# A nanobody interface with a pneumococcal peptidoglycan binding-like domain

The target is a peptidoglycan binding-like domain-containing protein from *Streptococcus pneumoniae*.

Target sequence: MVDRARMLLVQHFLHAFGILHNAPDGSWGPISINACKFYQAHNNLQQTGLPDEATFVSIVNKSFLAGSR

Starting nanobody, numbered sequentially along the chain: EVQLVESGGGLVQPGGSLRLSCAASGRTFSIFAVGWFRQAPGKGRELVASILWKQGLTYYPDSVEGRFTISRDNAKRMVYLQMNSLRAEDTAVYYCAATTLVGTRGGYSYWGQGTQVTVSS

The two are predicted to dock like this:
Amino acid sequence: MVDRARMLLVQHFLHAFGILHNAPDGSWGPISINACKFYQAHNNLQQTGLPDEATFVSIVNKSFLAGSR
Amino acid sequence: EVQLVESGGGLVQPGGSLRLSCAASGRTFSIFAVGWFRQAPGKGRELVASILWKQGLTYYPDSVEGRFTISRDNAKRMVYLQMNSLRAEDTAVYYCAATTLVGTRGGYSYWGQGTQVTVSS
């Protein structure tokens, strides 16, 4: 189960990455599905198009582990 | 640049609670998200909570959901981790981290020095 708050959270990360171009709104339609699949494909994840646990963990780790100082 | 300093670690009994604090300084307006990570001996670093700095949206992995709560106070430039119902497997060094993500070119990530949490009888 993925609630609206968690969908919105993932949308904010994908938007910050430049993958999701629409403003985060908490709705998981075709644009969000495609953006999610794009991220998943480029990060060796199953291309579910859903903000599943593996995708959440990957996004957060990539956000914090890249370019550390 | 952003500097982060953790505090609040210590020794606690199983079932107990502990609250970690993370003080942020420097260019804190550029922070996109803050996370708490932990690393136990011989293991990799594991995310246990994150929060979007501006929006306040939170994320928790299943291992801590319902037990840990992240919060922030933008005015005081503080991030907190409330840890309840602590277990031996929560024993680790806990790190506060911030990321400044800026488009597809990325940003910088900043890390504190860590604070030890030990859950033991």

All structures and mutational effects described here are inferred from computational prediction, and none is measured.

## The CDRs and the target's helices

Round 1 gives the nanobody lysine in place of Gly35, lysine in place of Thr58 and threonine in place of Tyr59. Given these mutations, the model expects much weaker binding than for the starting design. Tyr59 had rested against target Leu9 and Phe56 and hydrogen-bonded to target Glu53, while Gly35 and Thr58 only grazed target Phe64 and Leu9, respectively. The variant cannot be placed reliably, although burying a lysine beside Phe64 is one plausible difficulty.

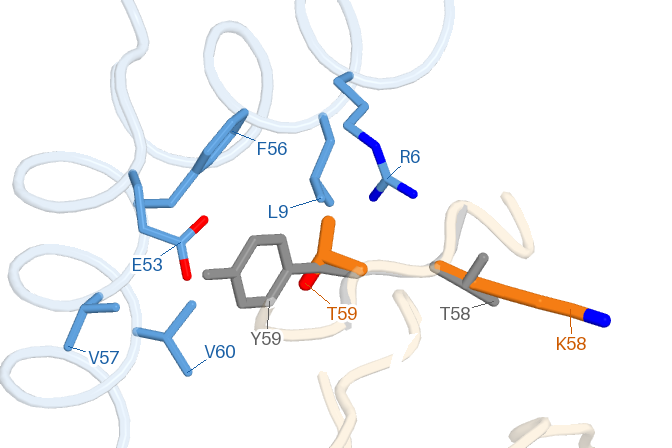
Threonine in place of Tyr59 and lysine in place of Thr58, overlaid on the earlier pose near target Leu9, Glu53 and Phe56, with old side chains gray, new ones orange and target residues blue. These views use one predicted model apiece and draw its polar contacts as dashes; only those that persist from model to model count as bonds in the text.

Round 2 introduces tyrosine in place of Phe32, leucine in place of Ala33 and tyrosine in place of Leu52. The predicted effect on binding is unfavorable. Phe32 and Leu52 both lay against target His12 and Phe13, with Ala33 at the edge of Phe13. No dependable pose emerges, perhaps because the larger side chains crowd this patch, and the starting design remains the running best.

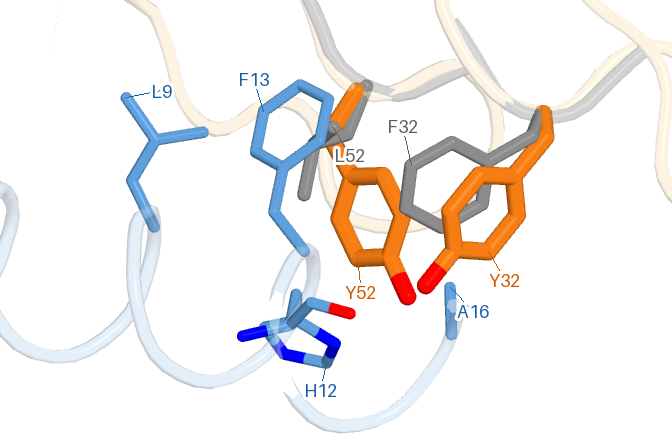
Tyrosines in place of Phe32 and Leu52, overlaid on the earlier pose beside target His12 and Phe13.

Round 3 combines glutamate in place of Gln55, aspartate in place of Tyr59 and valine in place of Thr99. The modelled grip is tighter, and this variant becomes the running best. Asp59 trades the hydrogen bond with target Glu53 for a salt bridge with target Arg6, which also bonds to the backbone of binder Tyr60. Val99 loses a hydrogen bond to the backbone of target Ser63 but offers target Phe64 a fully nonpolar neighbor. Glu55 still touches target His12, here without a hydrogen bond. The charge pairing may explain the gain, but no mutation is isolated.

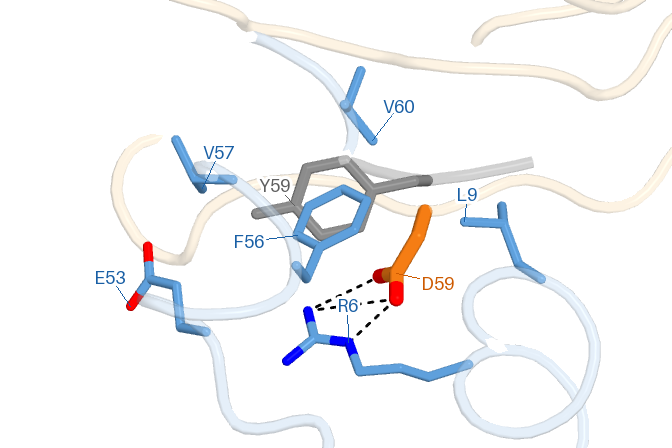
Aspartate in place of Tyr59, with target Arg6, Glu53 and Phe56.

## CDR2 and the flanks of CDR3

Round 4 tests glutamine in place of Leu57, threonine in place of Leu101 and tryptophan in place of Tyr108. The model expects greatly diminished binding. The leucines had supplied nonpolar contacts, Leu57 to target Leu8 and Leu9 and Leu101 to target Ala16, while Tyr108 lay along target Arg69. Polar replacements may suit the leucine sites poorly, but without a credible pose the cause remains open.

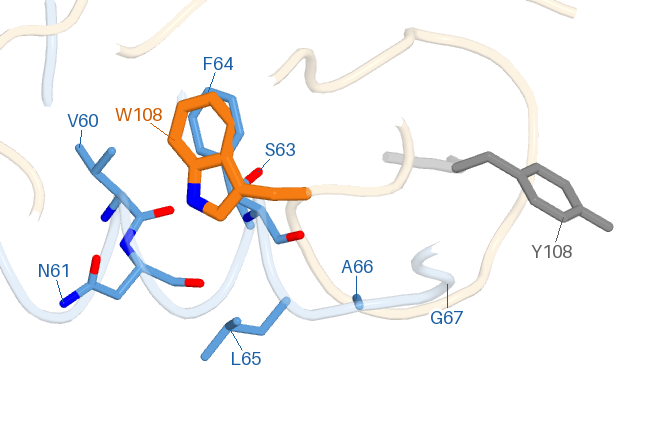
Tryptophan in place of Tyr108, overlaid on the earlier pose near target Ser63 to Gly67.

Round 5 pairs tyrosine in place of Leu52 with tryptophan in place of Tyr110. The computed effect is strongly unfavorable. Leu52 had fitted against target Leu9, His12 and Phe13, and Tyr110 against target Arg69. As in round 2, a variant carrying Tyr52 finds no convincing position, which casts suspicion on the ring without isolating it.

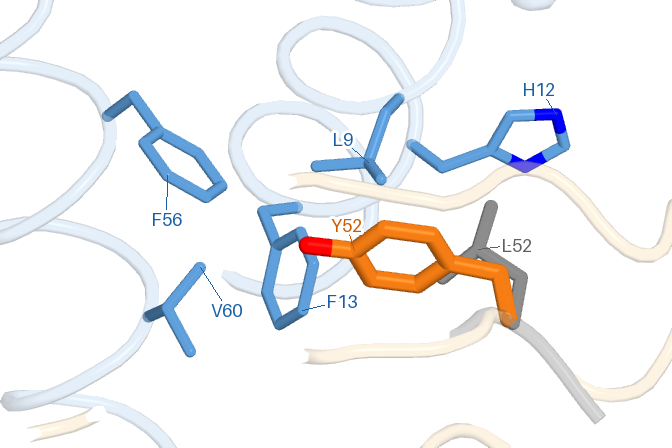
Tyrosine in place of Leu52, overlaid on the earlier pose among target Leu9, His12 and Phe13.

Round 6 brings asparagine in place of Asp59 and methionine in place of Leu101. The predicted grip is looser. Asn59 keeps the shape of aspartate but, lacking its charge, forms a hydrogen bond with target Arg6 instead of a salt bridge. Met101 makes no persistent contact, leaving target Ala16 to binder Val102. Either change could account for the decline.

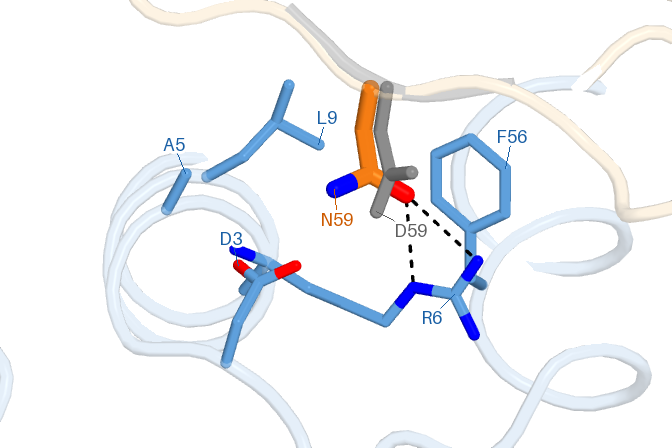
Asparagine in place of Asp59, near target Arg6 and Phe56.

## Around the target's Phe64 and Phe13

Round 7 makes a single mutation, aspartate in place of Gly35. The model expects far poorer binding. Glycine only brushed target Phe64, and the variant yields no trustworthy complex. Together with the lysine of round 1, this suggests that the site has little tolerance for added bulk or charge.

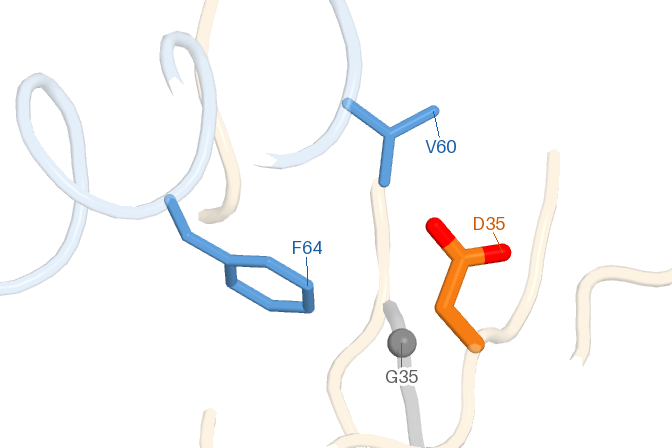
Aspartate in place of Gly35, with target Val60 and Phe64.

Round 8 uses leucine in place of Ala33 and asparagine in place of Ser109. The predicted effect is markedly unfavorable. Ala33 had touched target Phe13, and Ser109 had hydrogen-bonded to the backbone of the target's C-terminal stretch, including Phe64 and Ser68. The binding mode becomes uncertain, possibly because both sites need short side chains.

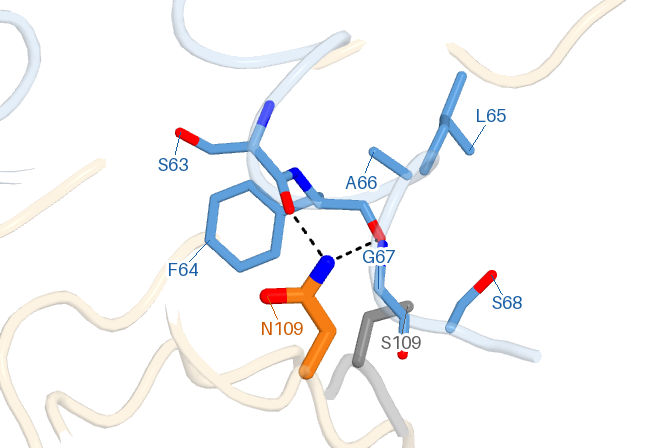
Asparagine in place of Ser109, beside target Ser63 to Ser68.

Round 9 introduces serine in place of Phe32, glutamate in place of Asp59 and aspartate in place of Tyr110. The modelled grip loosens. Glu59 retains the salt bridge with target Arg6, though it nears the like-charged target Asp3, and Asp110 adds a bridge to target Arg69. Ser32, however, abandons target His12, Phe13 and Ala16, and binder Ala33 and Leu52 also lose Phe13. The extra charge pair apparently cannot offset the lost packing.

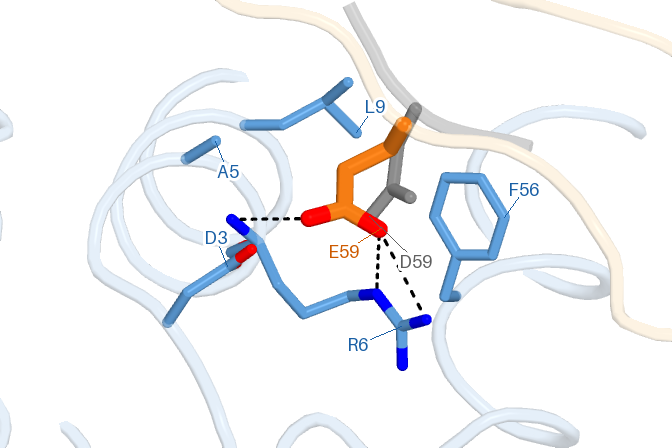
Glutamate in place of Asp59, with target Asp3, Arg6 and Phe56.

Round 10 tests only histidine in place of Leu52. The model expects diminished binding. Histidine hydrogen-bonds to target His12 but relinquishes target Leu9 and Phe13, and binder Glu55 loses its contact with His12. Nonpolar coverage here seems to be worth more than the new polar bond.

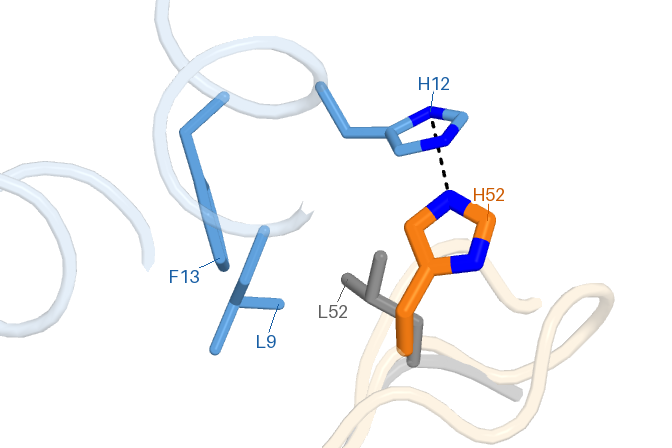
Histidine in place of Leu52, with target Leu9, His12 and Phe13.

Round 11 combines phenylalanine in place of Ala98 with leucine in place of Ser109. The computed effect is heavily unfavorable. Ala98 had only skimmed target Phe64, so a ring may not fit, and leucine lacks the hydroxyl with which Ser109 bound the target's backbone. Neither explanation can be checked, since the pose is unresolved.

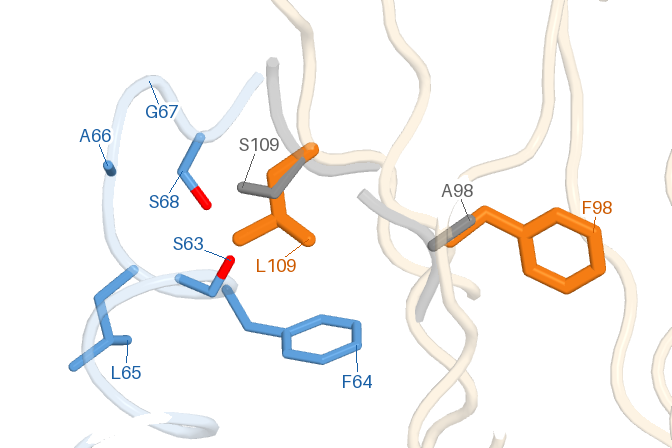
Leucine in place of Ser109 and phenylalanine in place of Ala98, overlaid on the earlier pose near target Phe64.

## CDR3 and the central strand of CDR2

Round 12 places isoleucine in place of Gly106. The predicted grip is much tighter, and the mutation joins the running best. Glycine made no lasting contact, whereas isoleucine nestles against target Ala16, Phe17 and Ser63 and forms a backbone-to-backbone hydrogen bond with Ala16. The gain belongs to this mutation alone, probably because it covers available nonpolar surface and may also steady the loop.

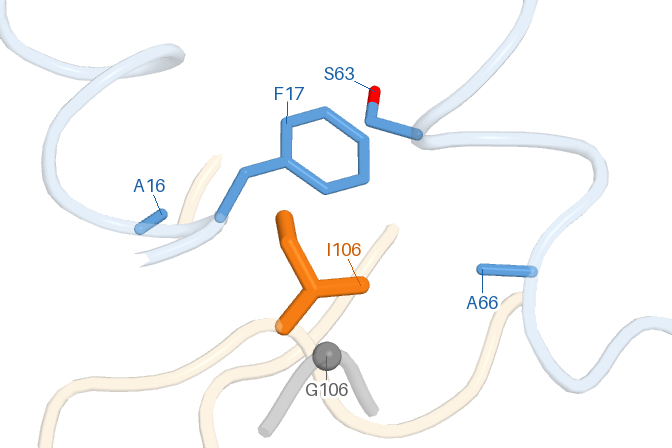
Isoleucine in place of Gly106, with target Ala16, Phe17 and Ser63.

Round 13 sets isoleucine in place of Leu57 and alanine in place of Thr58. The model expects improved binding, and both are carried forward. Ile57 keeps target Leu8 and exchanges target Leu9 for Ala5, while Ala58 remains peripheral. Binder Ser50 now reaches target Val60, although Asp59 approaches the like-charged target Asp3. A subtle reseating of CDR2 is plausible, but the contacts offer no clear explanation.

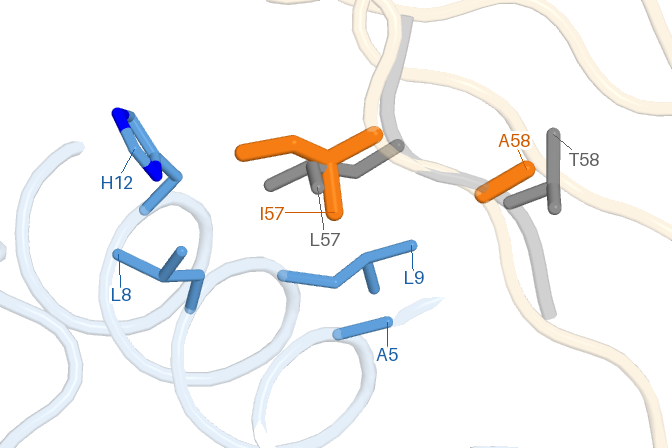
Isoleucine in place of Leu57 and alanine in place of Thr58, near target Ala5, Leu8 and Leu9.

Round 14 has phenylalanine in place of Leu52, glycine in place of Ala97 and threonine in place of Val99. The predicted effect is severely unfavorable, and no reliable pose results. Ala97 and Val99 had both touched target Phe64, and their replacements offer it less nonpolar surface. Phe52 again puts a ring where leucine met target Leu9, His12 and Phe13. Threonine at 99 was compatible with a pose in the starting design, so it is unlikely to be the whole cause.

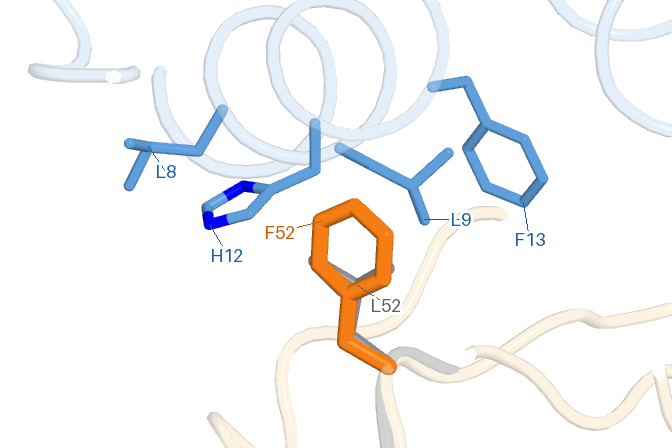
Phenylalanine in place of Leu52, overlaid on the earlier pose near target Leu9, His12 and Phe13.

## Position 59 and the target's Arg6

Round 15 introduces threonine in place of both Leu52 and Asp59. The modelled grip is looser. Thr52 retains target Leu9 but falls short of His12 and Phe13. Thr59 hydrogen-bonds to the backbone of target Ala5 and gives up the salt bridge with target Arg6. Binder Asp62 takes over that pairing, but the Tyr60 backbone bond is lost, so the compensation appears incomplete.

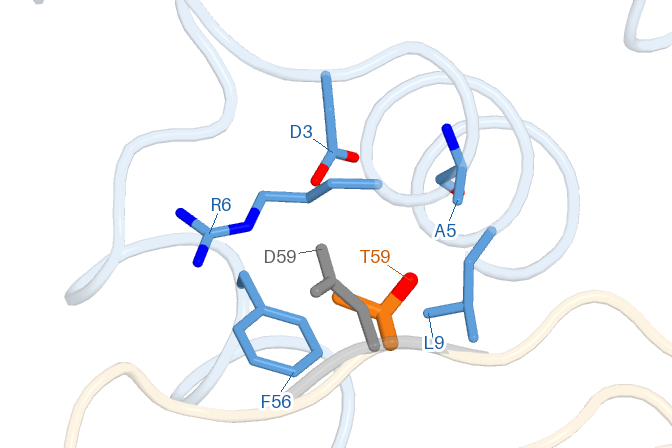
Threonine in place of Asp59, with target Ala5, Arg6 and Phe56.

Round 16 combines leucine in place of Ile57, tyrosine in place of Asp59 and leucine in place of Ile106. The model expects sharply reduced binding. Leu106 reproduces the contacts of isoleucine, which points toward the two reversions in CDR2. Leu57 returns from target Ala5 to Leu9, and Tyr59 leaves target Arg6 for Glu53. Binder Leu47, Ser50 and Tyr60 also lose contacts.

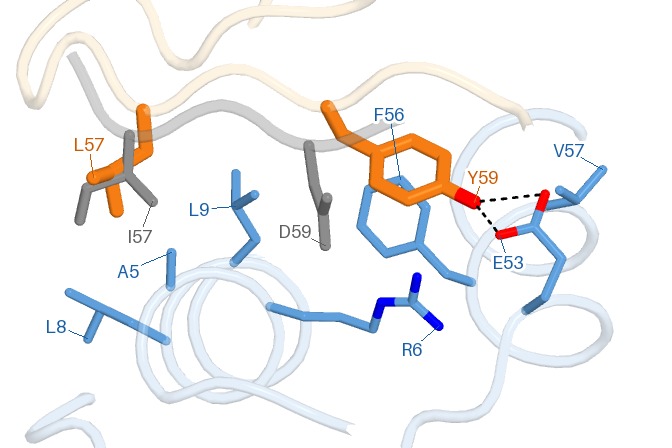
Tyrosine in place of Asp59 and leucine in place of Ile57, near target Arg6, Leu9 and Glu53.

Round 17 pairs tyrosine in place of Asp59 with glycine in place of Thr104. The predicted effect is strongly unfavorable. Position 104 has only glancing contact with target Ala16 before and after. Tyr59 now hydrogen-bonds to target Arg6, but the salt bridge and the Tyr60 backbone bond disappear, making this mutation the likelier cause.

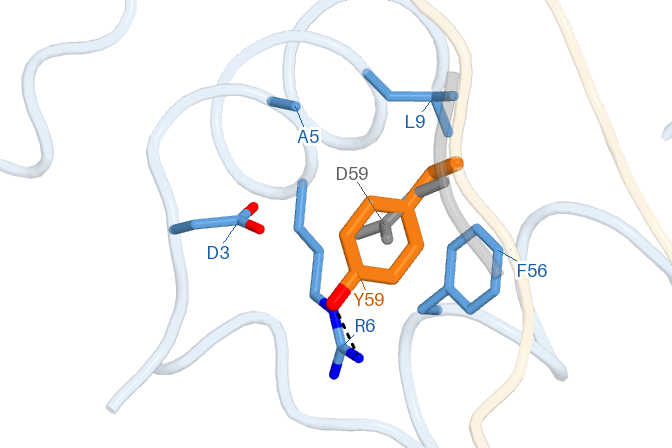
Tyrosine in place of Asp59, with target Ala5, Arg6 and Phe56.

## The interface as a whole

The best design overall is that of round 13, which carries Glu55, Ile57, Ala58, Asp59, Val99 and Ile106. Its interface is modelled with confidence, and its predicted binding is far better than that of the starting nanobody.

Final sequence: EVQLVESGGGLVQPGGSLRLSCAASGRTFSIFAVGWFRQAPGKGRELVASILWKEGIADYPDSVEGRFTISRDNAKRMVYLQMNSLRAEDTAVYYCAAVTLVGTRIGYSYWGQGTQVTVSS

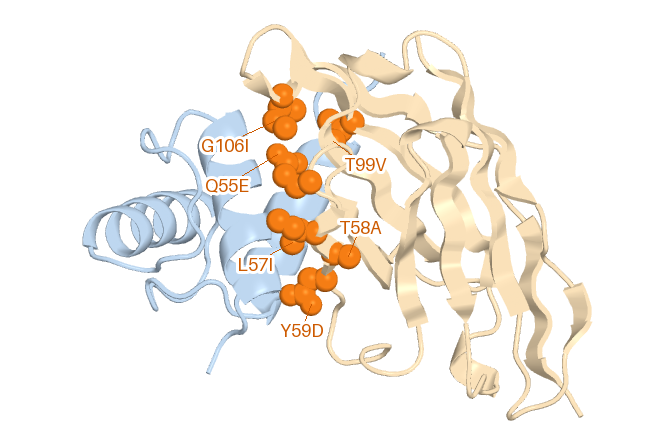
The final complex, with the target pale blue, the binder pale orange and side chains that differ from the start as orange spheres.

The predictions favor a largely nonpolar interface with a few well-placed polar anchors. On the target's Leu9, His12 and Phe13, they favor leucine at binder position 52, accompanied by Phe32 and a small Ala33. Target Ala16 and Phe17 call for an aliphatic side chain at 106, the clearest individual gain. Target Phe64 sits among binder Phe37, Ala97, Val99 and Trp111, with Ser109 bonding to its backbone. At the other end of the interface, the favored arrangement has aspartate at 59 paired with target Arg6 and isoleucine at 57 against target Ala5 and Leu8, although neither was tested alone.

The predictions discourage rings or polar side chains at 52, charge at 35 and, less certainly, added bulk at 33, 98 and 109 or loss of the charge at 59. New hydrogen bonds and salt bridges do not appear to repay the loss of packing around the target's Phe13.